Editing a minibinder against ketosteroid isomerase

The target is ketosteroid isomerase from Thermomonosporaceae.

Target sequence: MDLADRFLTAITSGDTDALRAMYAPGATIWHAGAGVQAVDDNLRTLRWLSRTLRDMRYEDVRRDPLPDGYAQRHVLRGSLPDGSPFELDACLFVTVRDGRIARLEEYADSRGSGPLRELAAAQRAARTDASADARTDARTDARTDARA

Starting binder sequence: MADAILAYLFSLYAPPGSPATERFARRVAKAFKDASGGSAESDEKFDRAMDEALSEFLEEMRRQR

Structure prediction before any mutation:
């Protein structure tokens, strides 16, 4: 089983130790619209996601080679705790070094009805207004988008 | 920035800037902030915070239908 298949299998099985071993030292994960994610945060997120989505699975997987890795298109599917379907279309660009993931870039999109159209409009407005994420009175919010 | 990733993904089901989306994003950001550290105990704390955030978000979405 190659690295790309092992990576998806480790995600759906919640195998955090396997995932950590697949990342190179200093690996970076980047998500369009959200920025860079540390490996420890990525692992927490993926583990929580694998526990939270029932029948979590990757479908319609297609891969294309790149000079230093691969690109992958897929649909992530499962069920949310309230039984509603989860469906997320994504494209990954993965840089591989010494058999490990050195960089992963993800572009994700959801095929909903009205929410998808609203998302497209929101992403345009949010990128223009990234530093306007307002704190409520009693909260100190991390102002990461104001730094970007 | 890592604290916004899940909030972004789940906001696909809510209008941008909506109160539900903002509350979810804040709860997610707090979960990441509070769980800094790589112990099993902090992982469990992270999971509980995320479960609560998602549950509240889904409940708010049901009310808005």
């Amino acid at each position: 089983m190659d690295l790309a298949d092992r990576f998806l299998t480790a995600i759906t099985s919640g195998d955090t130790d396997a995932l950590r071993a697949m990342y190179a030292p200093g690996a970076t994960i980047w998500h369009a619209g959200a920025g860079v994610q540390a490996v420890d945060d990525n692992l927490r997120t993926l583990r929580w996601l694998s526990r939270t989505l029932r029948d979590m699975r990757y479908e319609d997987v297609r891969r294309d080679p790149l000079p230093d890795g691969y690109a992958q298109r897929h649909v992530l599917r499962g069920s949310l705790p309230d039984g509603s379907p989860f469906e997320l279309d994504a494209c990954l660009f993965v840089t591989v070094r010494d058999g490990r993931i050195a960089r992963l870039e993800e572009y994700a999109d959801s095929r909903g009805s009205g929410p998808l159209r609203e998302l497209a409009a929101a992403q345009r407005a949010a990128r223009t207004d990234a530093s306007a994420d307002a704190r409520t009175d009693a909260r100190t919010d991390a102002r990461t988008d104001a730094r970007a | 920035m890592a604290d916004a990733i899940l909030a972004y993904l789940f906001s696909l089901y809510a209008p941008p800037g909506s109160p539900a989306t903002e509350r979810f994003a804040r709860r997610v950001a707090k979960a990441f902030k509070d769980a800094s550290g790589g112990s099993a105990e902090s992982d469990e704390k992270f999971d509980r915070a995320m479960d609560e955030a998602l549950s509240e978000f889904l409940e708010e979405m049901r009310r808005q239908r």

Every structure and outcome here is a model's prediction, and none comes from an experiment.

The first mutant carries S36Q and F46I. The binder's loop residue S36 grazes target R44, while its F46, in helix 3, rests against that arginine. How does the mutant compare with the starting design, our incumbent, in predicted affinity?

Result: It falls far short. Q36 makes no lasting contact, I46 only brushes target R44, and the binder shifts. A branched isoleucine may be a poor substitute for a flat ring beside arginine, though either edit could be responsible.

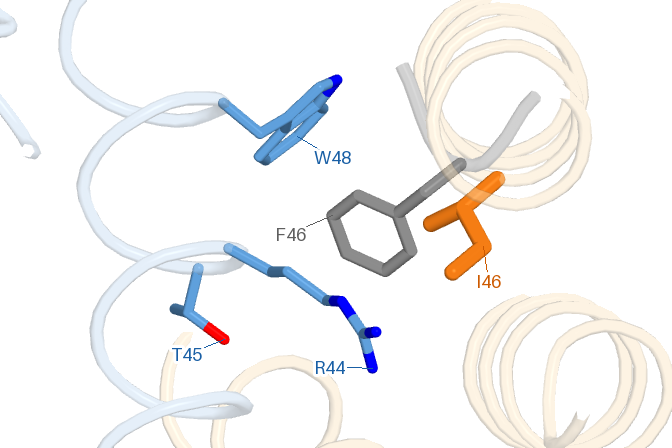
F46I near target R44, T45 and W48, with the old side chain gray, the new one orange and target residues blue. These views use one predicted model apiece and draw its polar contacts as dashes; the discussion ignores those that don't recur across predictions.

Next come A2P, I5Y and L12Q. The binder's loop residue A2 touches target Q37 and D41. In helix 1, I5 meets target H31, A34 and Q37, and L12 meets target S110. True or false: these edits would favor predicted binding.

Result: True, and this mutant becomes the incumbent. The binder shifts and P2 loses contact, but Y5 lies against target H31, A34, T45 and E106, hydrogen bonding to E106. Q12 touches target S110 and R111, with a backbone-to-backbone hydrogen bond to S110. The added polar contacts plausibly help, although no edit can be credited alone.

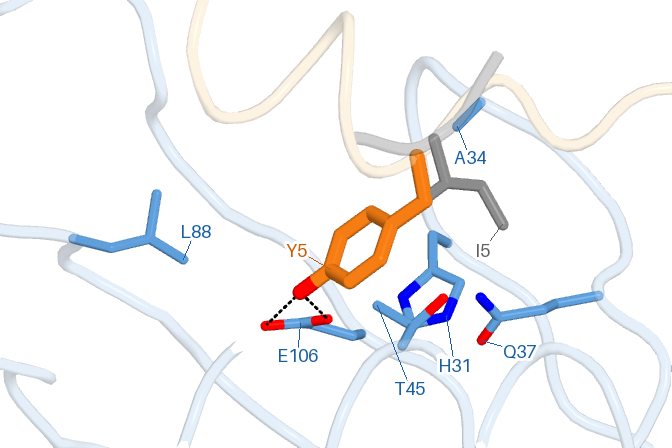
I5Y among target H31, A34, Q37, T45, L88 and E106.

Consider D3E and Y8S. The binder's loop residue D3 hydrogen bonds to target Q37 and sits near the like-charged target D41. Y8, in helix 1, touches target G33 and S110 and hydrogen bonds with A108 and S110. Could you say whether predicted affinity improves?

Result: No, it is about steady, and the incumbent stays. E3 has no stable partner, and S8 only skims target S110. The lost contacts may be worth little, or relief of charge repulsion may offset them.

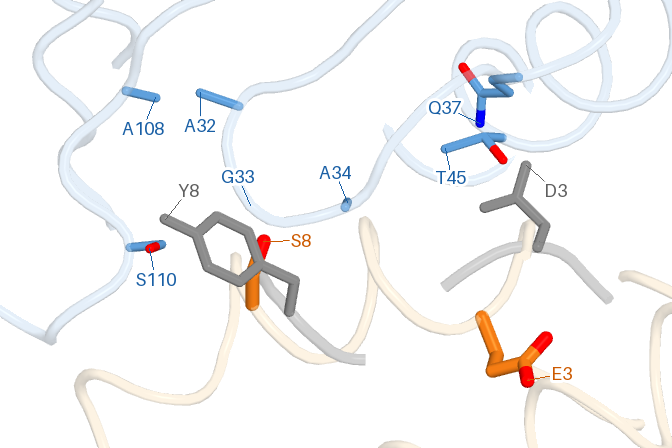
Y8S and D3E with target G33, Q37, A108 and S110.

Now take F10K, F32D and F46M, one edit in each helix. The binder's F10 lies against target W48, L80 and F86, its F32 against target D41, and its F46 against target R44 and W48. Is the mutant predicted to bind better?

Result: No, far worse. The binder adopts a different pose, with K10 disengaged, M46 on target D109, and D32 hydrogen bonding to target S110 near the negative charge of D109. Losing these rings probably strips hydrophobic surface from the interface and perhaps from the binder's core.

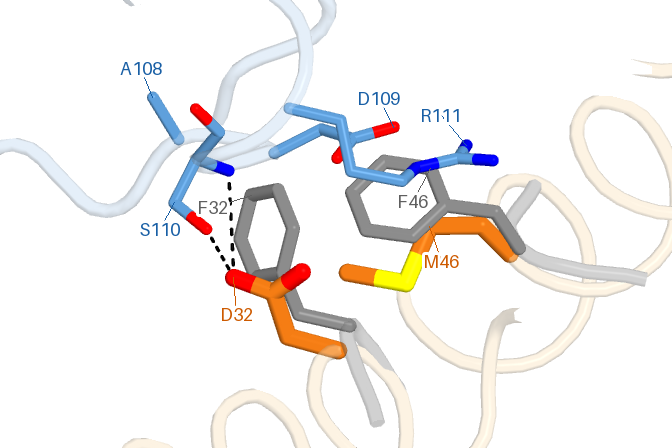
F32D and F46M near target D109 and S110, with the old binder laid onto the new pose.

A4I and D51I both introduce isoleucine. A4, in helix 1, touches target A34. D51, in helix 3, hydrogen bonds to target W48 and forms a salt bridge with target R51. Which way does predicted affinity move?

Result: Sharply downward. The binder cannot be placed reliably, so its new contacts are unknown. Isoleucine may crowd position 4, and it cannot supply aspartate's charge or hydrogen bond.

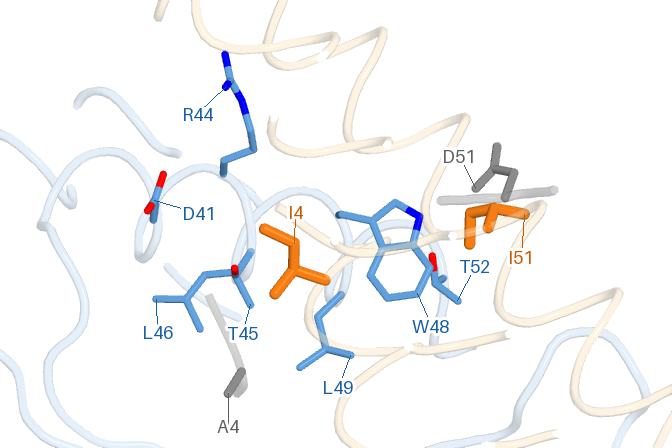
A4I and D51I laid onto the incumbent's pose, near target D41, R44, T45 and W48.

Another mutant combines L6V, F32D and G37Y. L6, in helix 1, touches target T45 and W48, and binder F32 touches target D41. The backbone of the binder's loop residue G37 hydrogen bonds to target R44. How does predicted affinity compare with the incumbent's?

Result: It falls far short, and no dependable pose emerges. Aspartate could repel target D41, valine has less reach than leucine, and tyrosine could strain a glycine turn, but these effects cannot be separated.

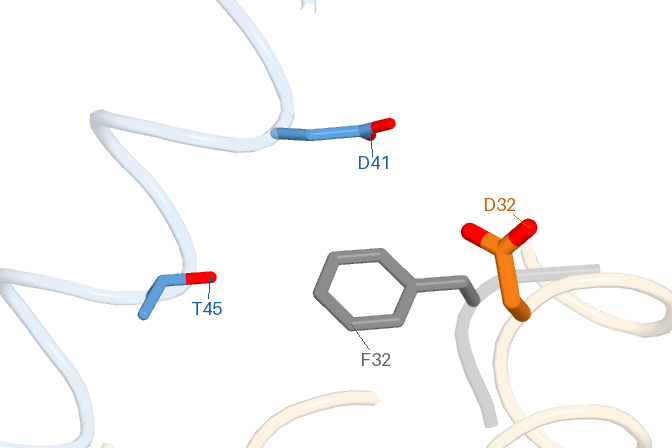
F32D laid onto the incumbent's pose, beside target D41 and T45.

Y8F and S11A each remove a hydroxyl from helix 1. The binder's Y8 touches target G33 and S110 and hydrogen bonds to the backbone of target A108, while its S11 grazes target S110. True or false: this pair would favor predicted binding.

Result: True, and both edits pass into the new incumbent. F8 gives up the bond to target A108 but nestles against G33, A34, A108 and S110, keeping its backbone hydrogen bond to S110. A11 lightly touches target S110 and R111. A plain ring may fit these small residues better, and alanine may steady the helix.

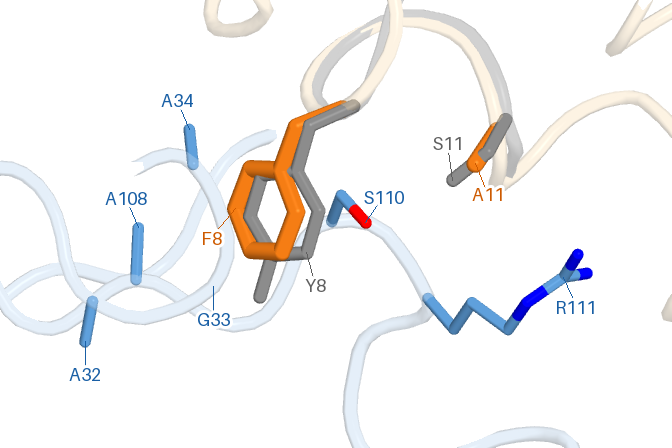
Y8F and S11A with target G33, A34, A108, S110 and R111.

P15G, F46L and L54A all shrink side chains. The binder's loop residue P15 brushes target R111. In helix 3, F46 contacts target R44 and W48, and L54 contacts target W48 and P81. Would you expect affinity to improve?

Result: No, predicted affinity drops steeply, and the binder's placement becomes uncertain. Thinner cover over target W48 is a plausible cause, and glycine may also loosen the loop.

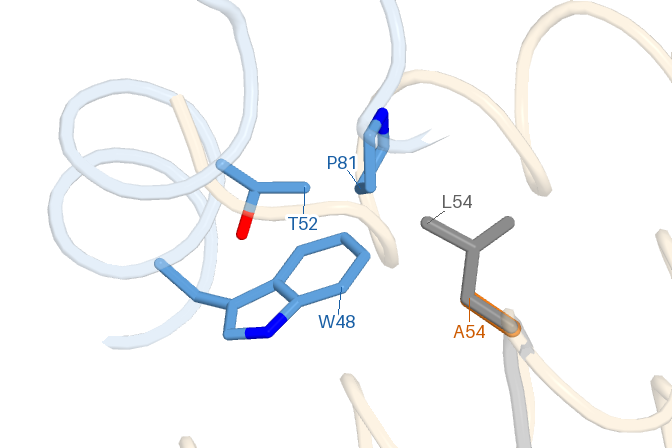
L54A laid onto the incumbent's pose, near target W48, T52 and P81.

Turn to G38Q, S42P and R62K. The binder's loop residue G38 skims target R44. In helix 3, S42 hydrogen bonds to that arginine and R62 has no regular partner. Is this mutant predicted to bind better?

Result: No, worse. Neither Q38 nor P42 holds on to the target, although K62 reaches target D82. Proline lacks serine's hydroxyl, so the lost hydrogen bond may outweigh the new contact.

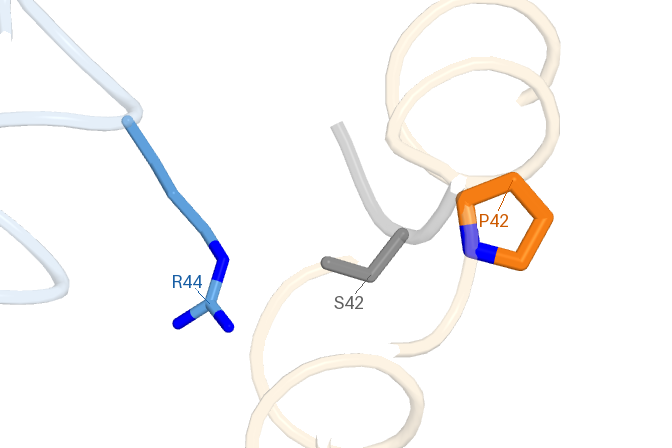
S42P beside target R44.

Next are Y13V and S36W. Y13, in helix 1, rests on target L80 and F86 and hydrogen bonds to the backbone of target P85. Binder S36 grazes target R44. In which direction does predicted affinity shift?

Result: Far downward. V13 scarcely reaches target L80, and W36 finds no lasting partner. Valine is probably too short to cover this hydrophobic patch, though a bulky tryptophan in the loop may also cost something.

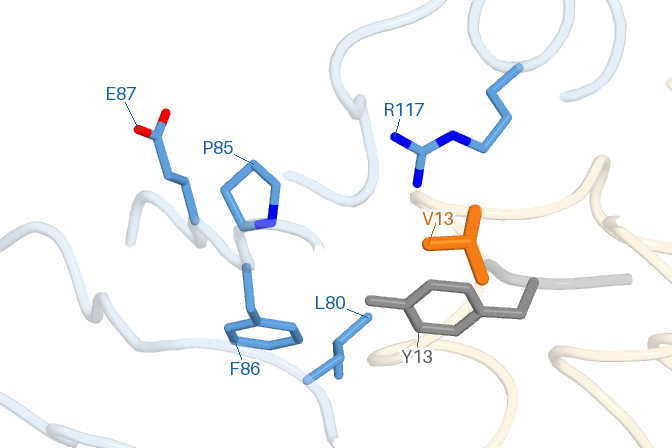
Y13V with target L80, P85, F86, E87 and R117.

A7V in helix 1 and R23K in helix 2 alter residues that make no sustained contact with the target. How does this mutant compare with the incumbent in predicted affinity?

Result: It falls far short. Neither new residue engages the target, yet the binder shifts, parting its Y5 from target A34 and its L6 from target L49. Direct contacts do not explain this; valine, a poorer helix former than alanine, may disturb helix 1.

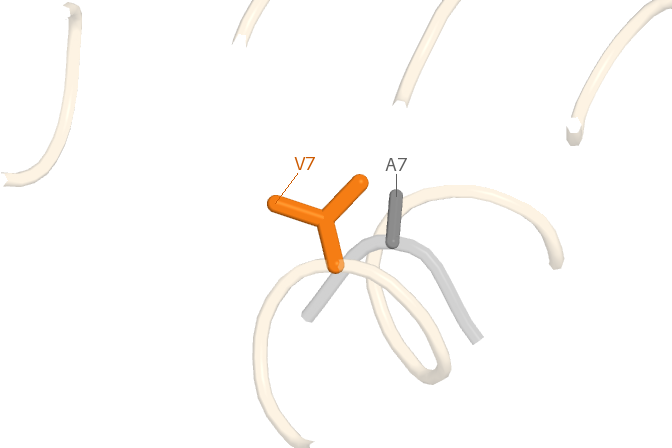
A7V, with no target residue close enough to be drawn.

S42P returns, now with Q64E. In helix 3, S42 hydrogen bonds to target R44, while Q64 has no stable contact. True or false: these edits would favor predicted binding.

Result: False; they strongly disfavor it. P42 only brushes target R44, E64 remains unengaged, and the binder shifts, separating its D3 from target Q37. Both mutants with this proline fare poorly, which casts suspicion on it without isolating it.

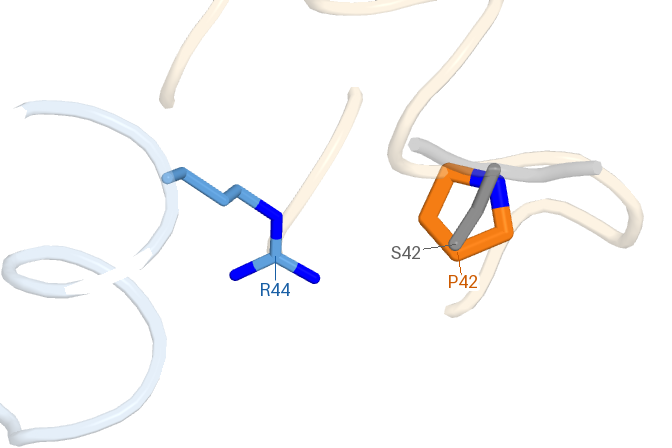
S42P next to target R44.

Consider K33R in helix 2 with E59K and E60D in helix 3. None of the original residues touches the target consistently. Can you tell whether predicted affinity improves?

Result: No, it drops. The new residues also stay off the target. Binder R62 gains a salt bridge with target D82, while binder Y5 and F8 lose touch with target A34 and G33, respectively. Any effect seems indirect, and the contacts leave its cause unclear.

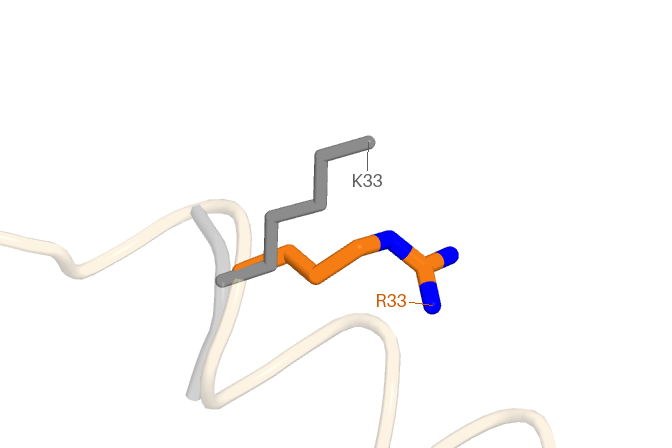
K33R, with no target residue near enough to appear.

Now take Y5L, L9Q and D47E. The binder's Y5 touches target H31, A34, Q37 and T45 and hydrogen bonds to E106. L9, also in helix 1, meets target L49 and L88. D47, in helix 3, forms salt bridges with target R47 and R51. Is the mutant predicted to bind better?

Result: No, far worse. L5 retains only target H31, and Q9 loses its hydrophobic partners. Since E47 preserves the salt bridges, the helix 1 edits are the likelier cause.

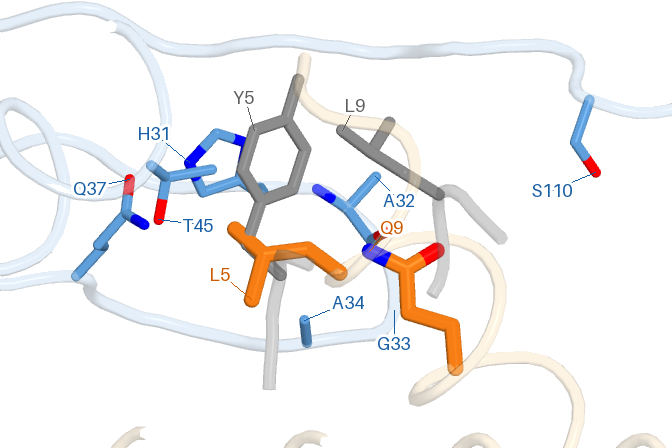
Y5L and L9Q with target H31, A34, Q37, T45 and S110.

Y13F comes paired with A40E. The binder's Y13 sets its ring on target L80 and F86 and hydrogen bonds to the backbone of target P85. A40, in helix 3, has no regular contact. Which way does predicted affinity go?

Result: Neither way; it is about unchanged, and the incumbent stays. F13 loses the hydrogen bond but still covers target L80 and F86. Set beside the valine mutant, this suggests that the ring matters more than its hydroxyl.

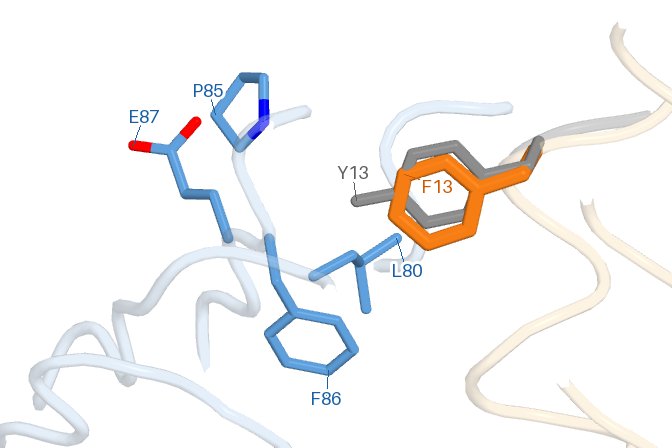
Y13F with target L80, P85, F86 and E87.

A4S, F8Y and Q12I all lie in helix 1. The binder's A4 touches target A34, and its F8 meets target G33, A34, A108 and S110. Its Q12 touches target S110 and R111 and hydrogen bonds to the backbone of target E87. How does predicted affinity compare with the incumbent's?

Result: It falls short. S4 merely grazes target A34, Y8 skims target A32 and A108, and I12 keeps only target S110. The restored hydroxyl may unseat the ring, and isoleucine's side chain cannot hydrogen bond as glutamine's does.

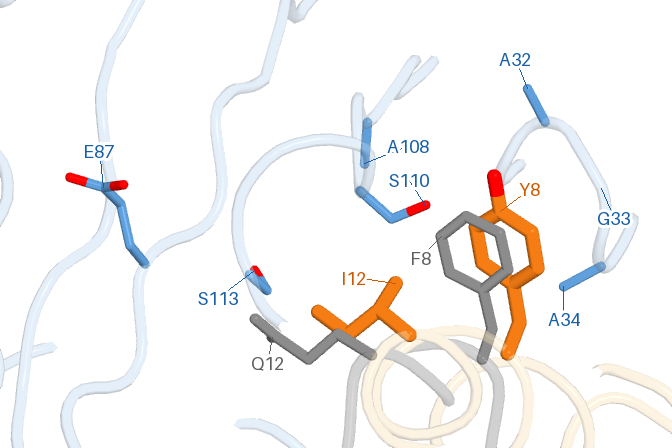
Q12I and F8Y with target A32, A34, E87, A108 and S110.

Another mutant carries Y5H, A11Y and P16Y. The binder's Y5 spans target H31, A34, Q37, T45 and E106. Its A11 brushes target S110 and R111, and its loop residue P16 leans on that arginine. True or false: these edits would favor predicted binding.

Result: False; they disfavor it greatly. H5 touches only target H31, Y11 hardly meets target S110, and Y16 contacts target R143 instead. Histidine may be too small to fill tyrosine's place, though the added tyrosines could share the blame.

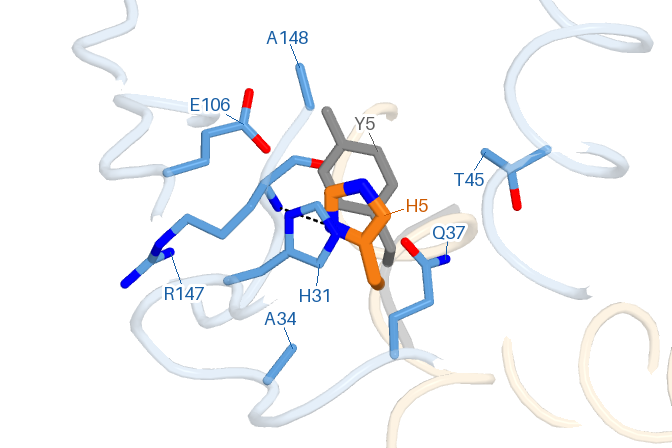
Y5H among target H31, A34, Q37, T45 and E106.

Consider Y5F, F10Y and D47Y. The binder's Y5 hydrogen bonds to target E106, its F10 rests on target W48, L80 and F86, and its D47 pairs with target R47 and R51. Could you say whether predicted affinity improves?

Result: No, it drops sharply. The binder shifts, F5 loses steady contact, and Y10 moves to target H31. Y47 lies against target R47, W48 and R51 without salt bridges. A missing hydroxyl at position 5, an added one in a hydrophobic patch and a lost charge could each contribute.

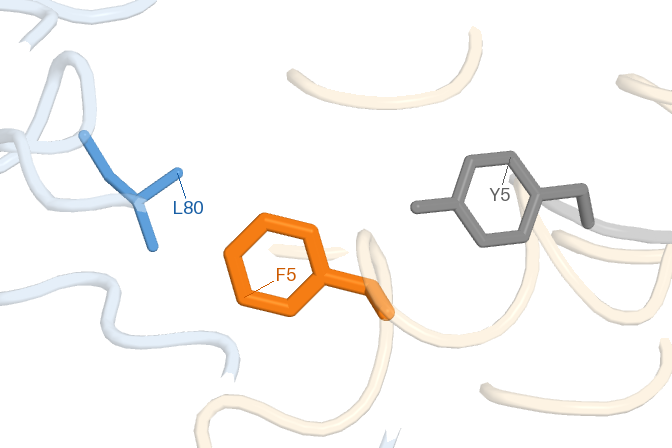
Y5F near target L80, with the old binder laid onto the new pose.

Take A4G, Y13V and F46K. The binder's A4 touches target A34, its Y13 covers target L80 and F86, and its F46 meets target R44 and W48. In which direction does predicted affinity move?

Result: Steeply downward, with no trustworthy pose to inspect. Glycine may weaken helix 1, valine removes a ring, and lysine would bring a positive charge close to target R44.

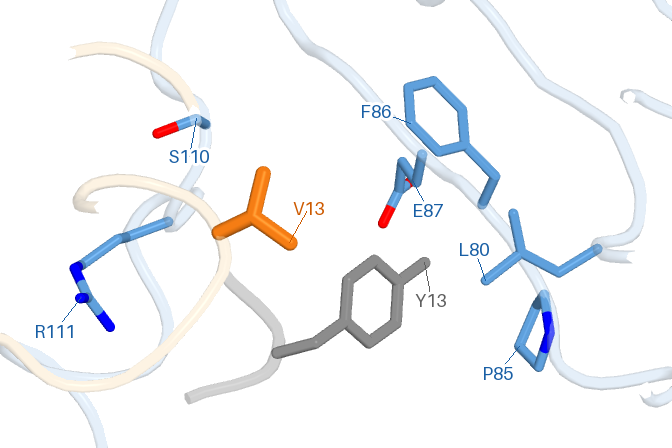
Y13V laid onto the incumbent's pose, near target L80, P85, F86 and E87.

The best design overall carries A2P, I5Y, Y8F, S11A and L12Q. It is predicted to bind better than the starting design, and its interface is modelled with confidence.

Final binder sequence: MPDAYLAFLFAQYAPPGSPATERFARRVAKAFKDASGGSAESDEKFDRAMDEALSEFLEEMRRQR

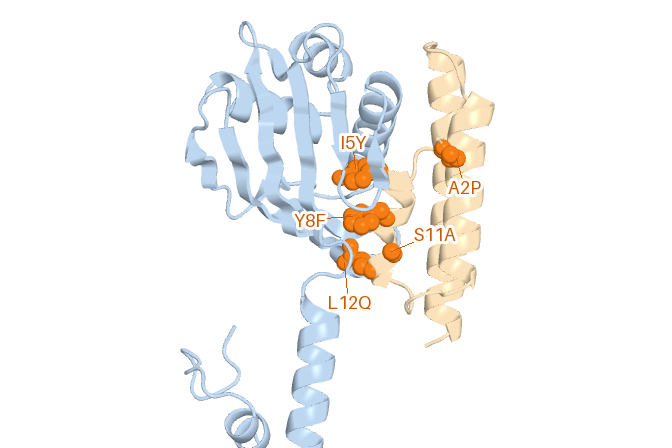
The whole final complex, with the target pale blue, the binder pale orange and side chains that differ from the start as orange spheres.

The predictions favor a binder whose helix 1 presents a broad aromatic and hydrophobic face, although the role of each position is inferred from edits made in groups. They favor tyrosine at 5, reaching target E106, and phenylalanine at 8, against target G33, A34 and A108. Leucines at 6 and 9 meet target L49, while phenylalanine at 10 and either tyrosine or phenylalanine at 13 cover target L80 and F86. Alanine suits positions 4, 7 and 11, and glutamine at 12 offers a hydrogen bond to the backbone of target E87.

Against the target helix bearing R44, R47, W48 and R51, the predictions favor binder phenylalanines at 32 and 46, leucine at 54, serine at 42 to hydrogen bond with target R44, and acidic residues at 47 and 51 for salt bridges. They disfavor mutants that trade the rings at 10, 13, 32 or 46 for aliphatic or charged side chains, replace the tyrosine at 5, or put proline at 42. Even positions that do not touch the target call for care, since edits there can lower predicted affinity too.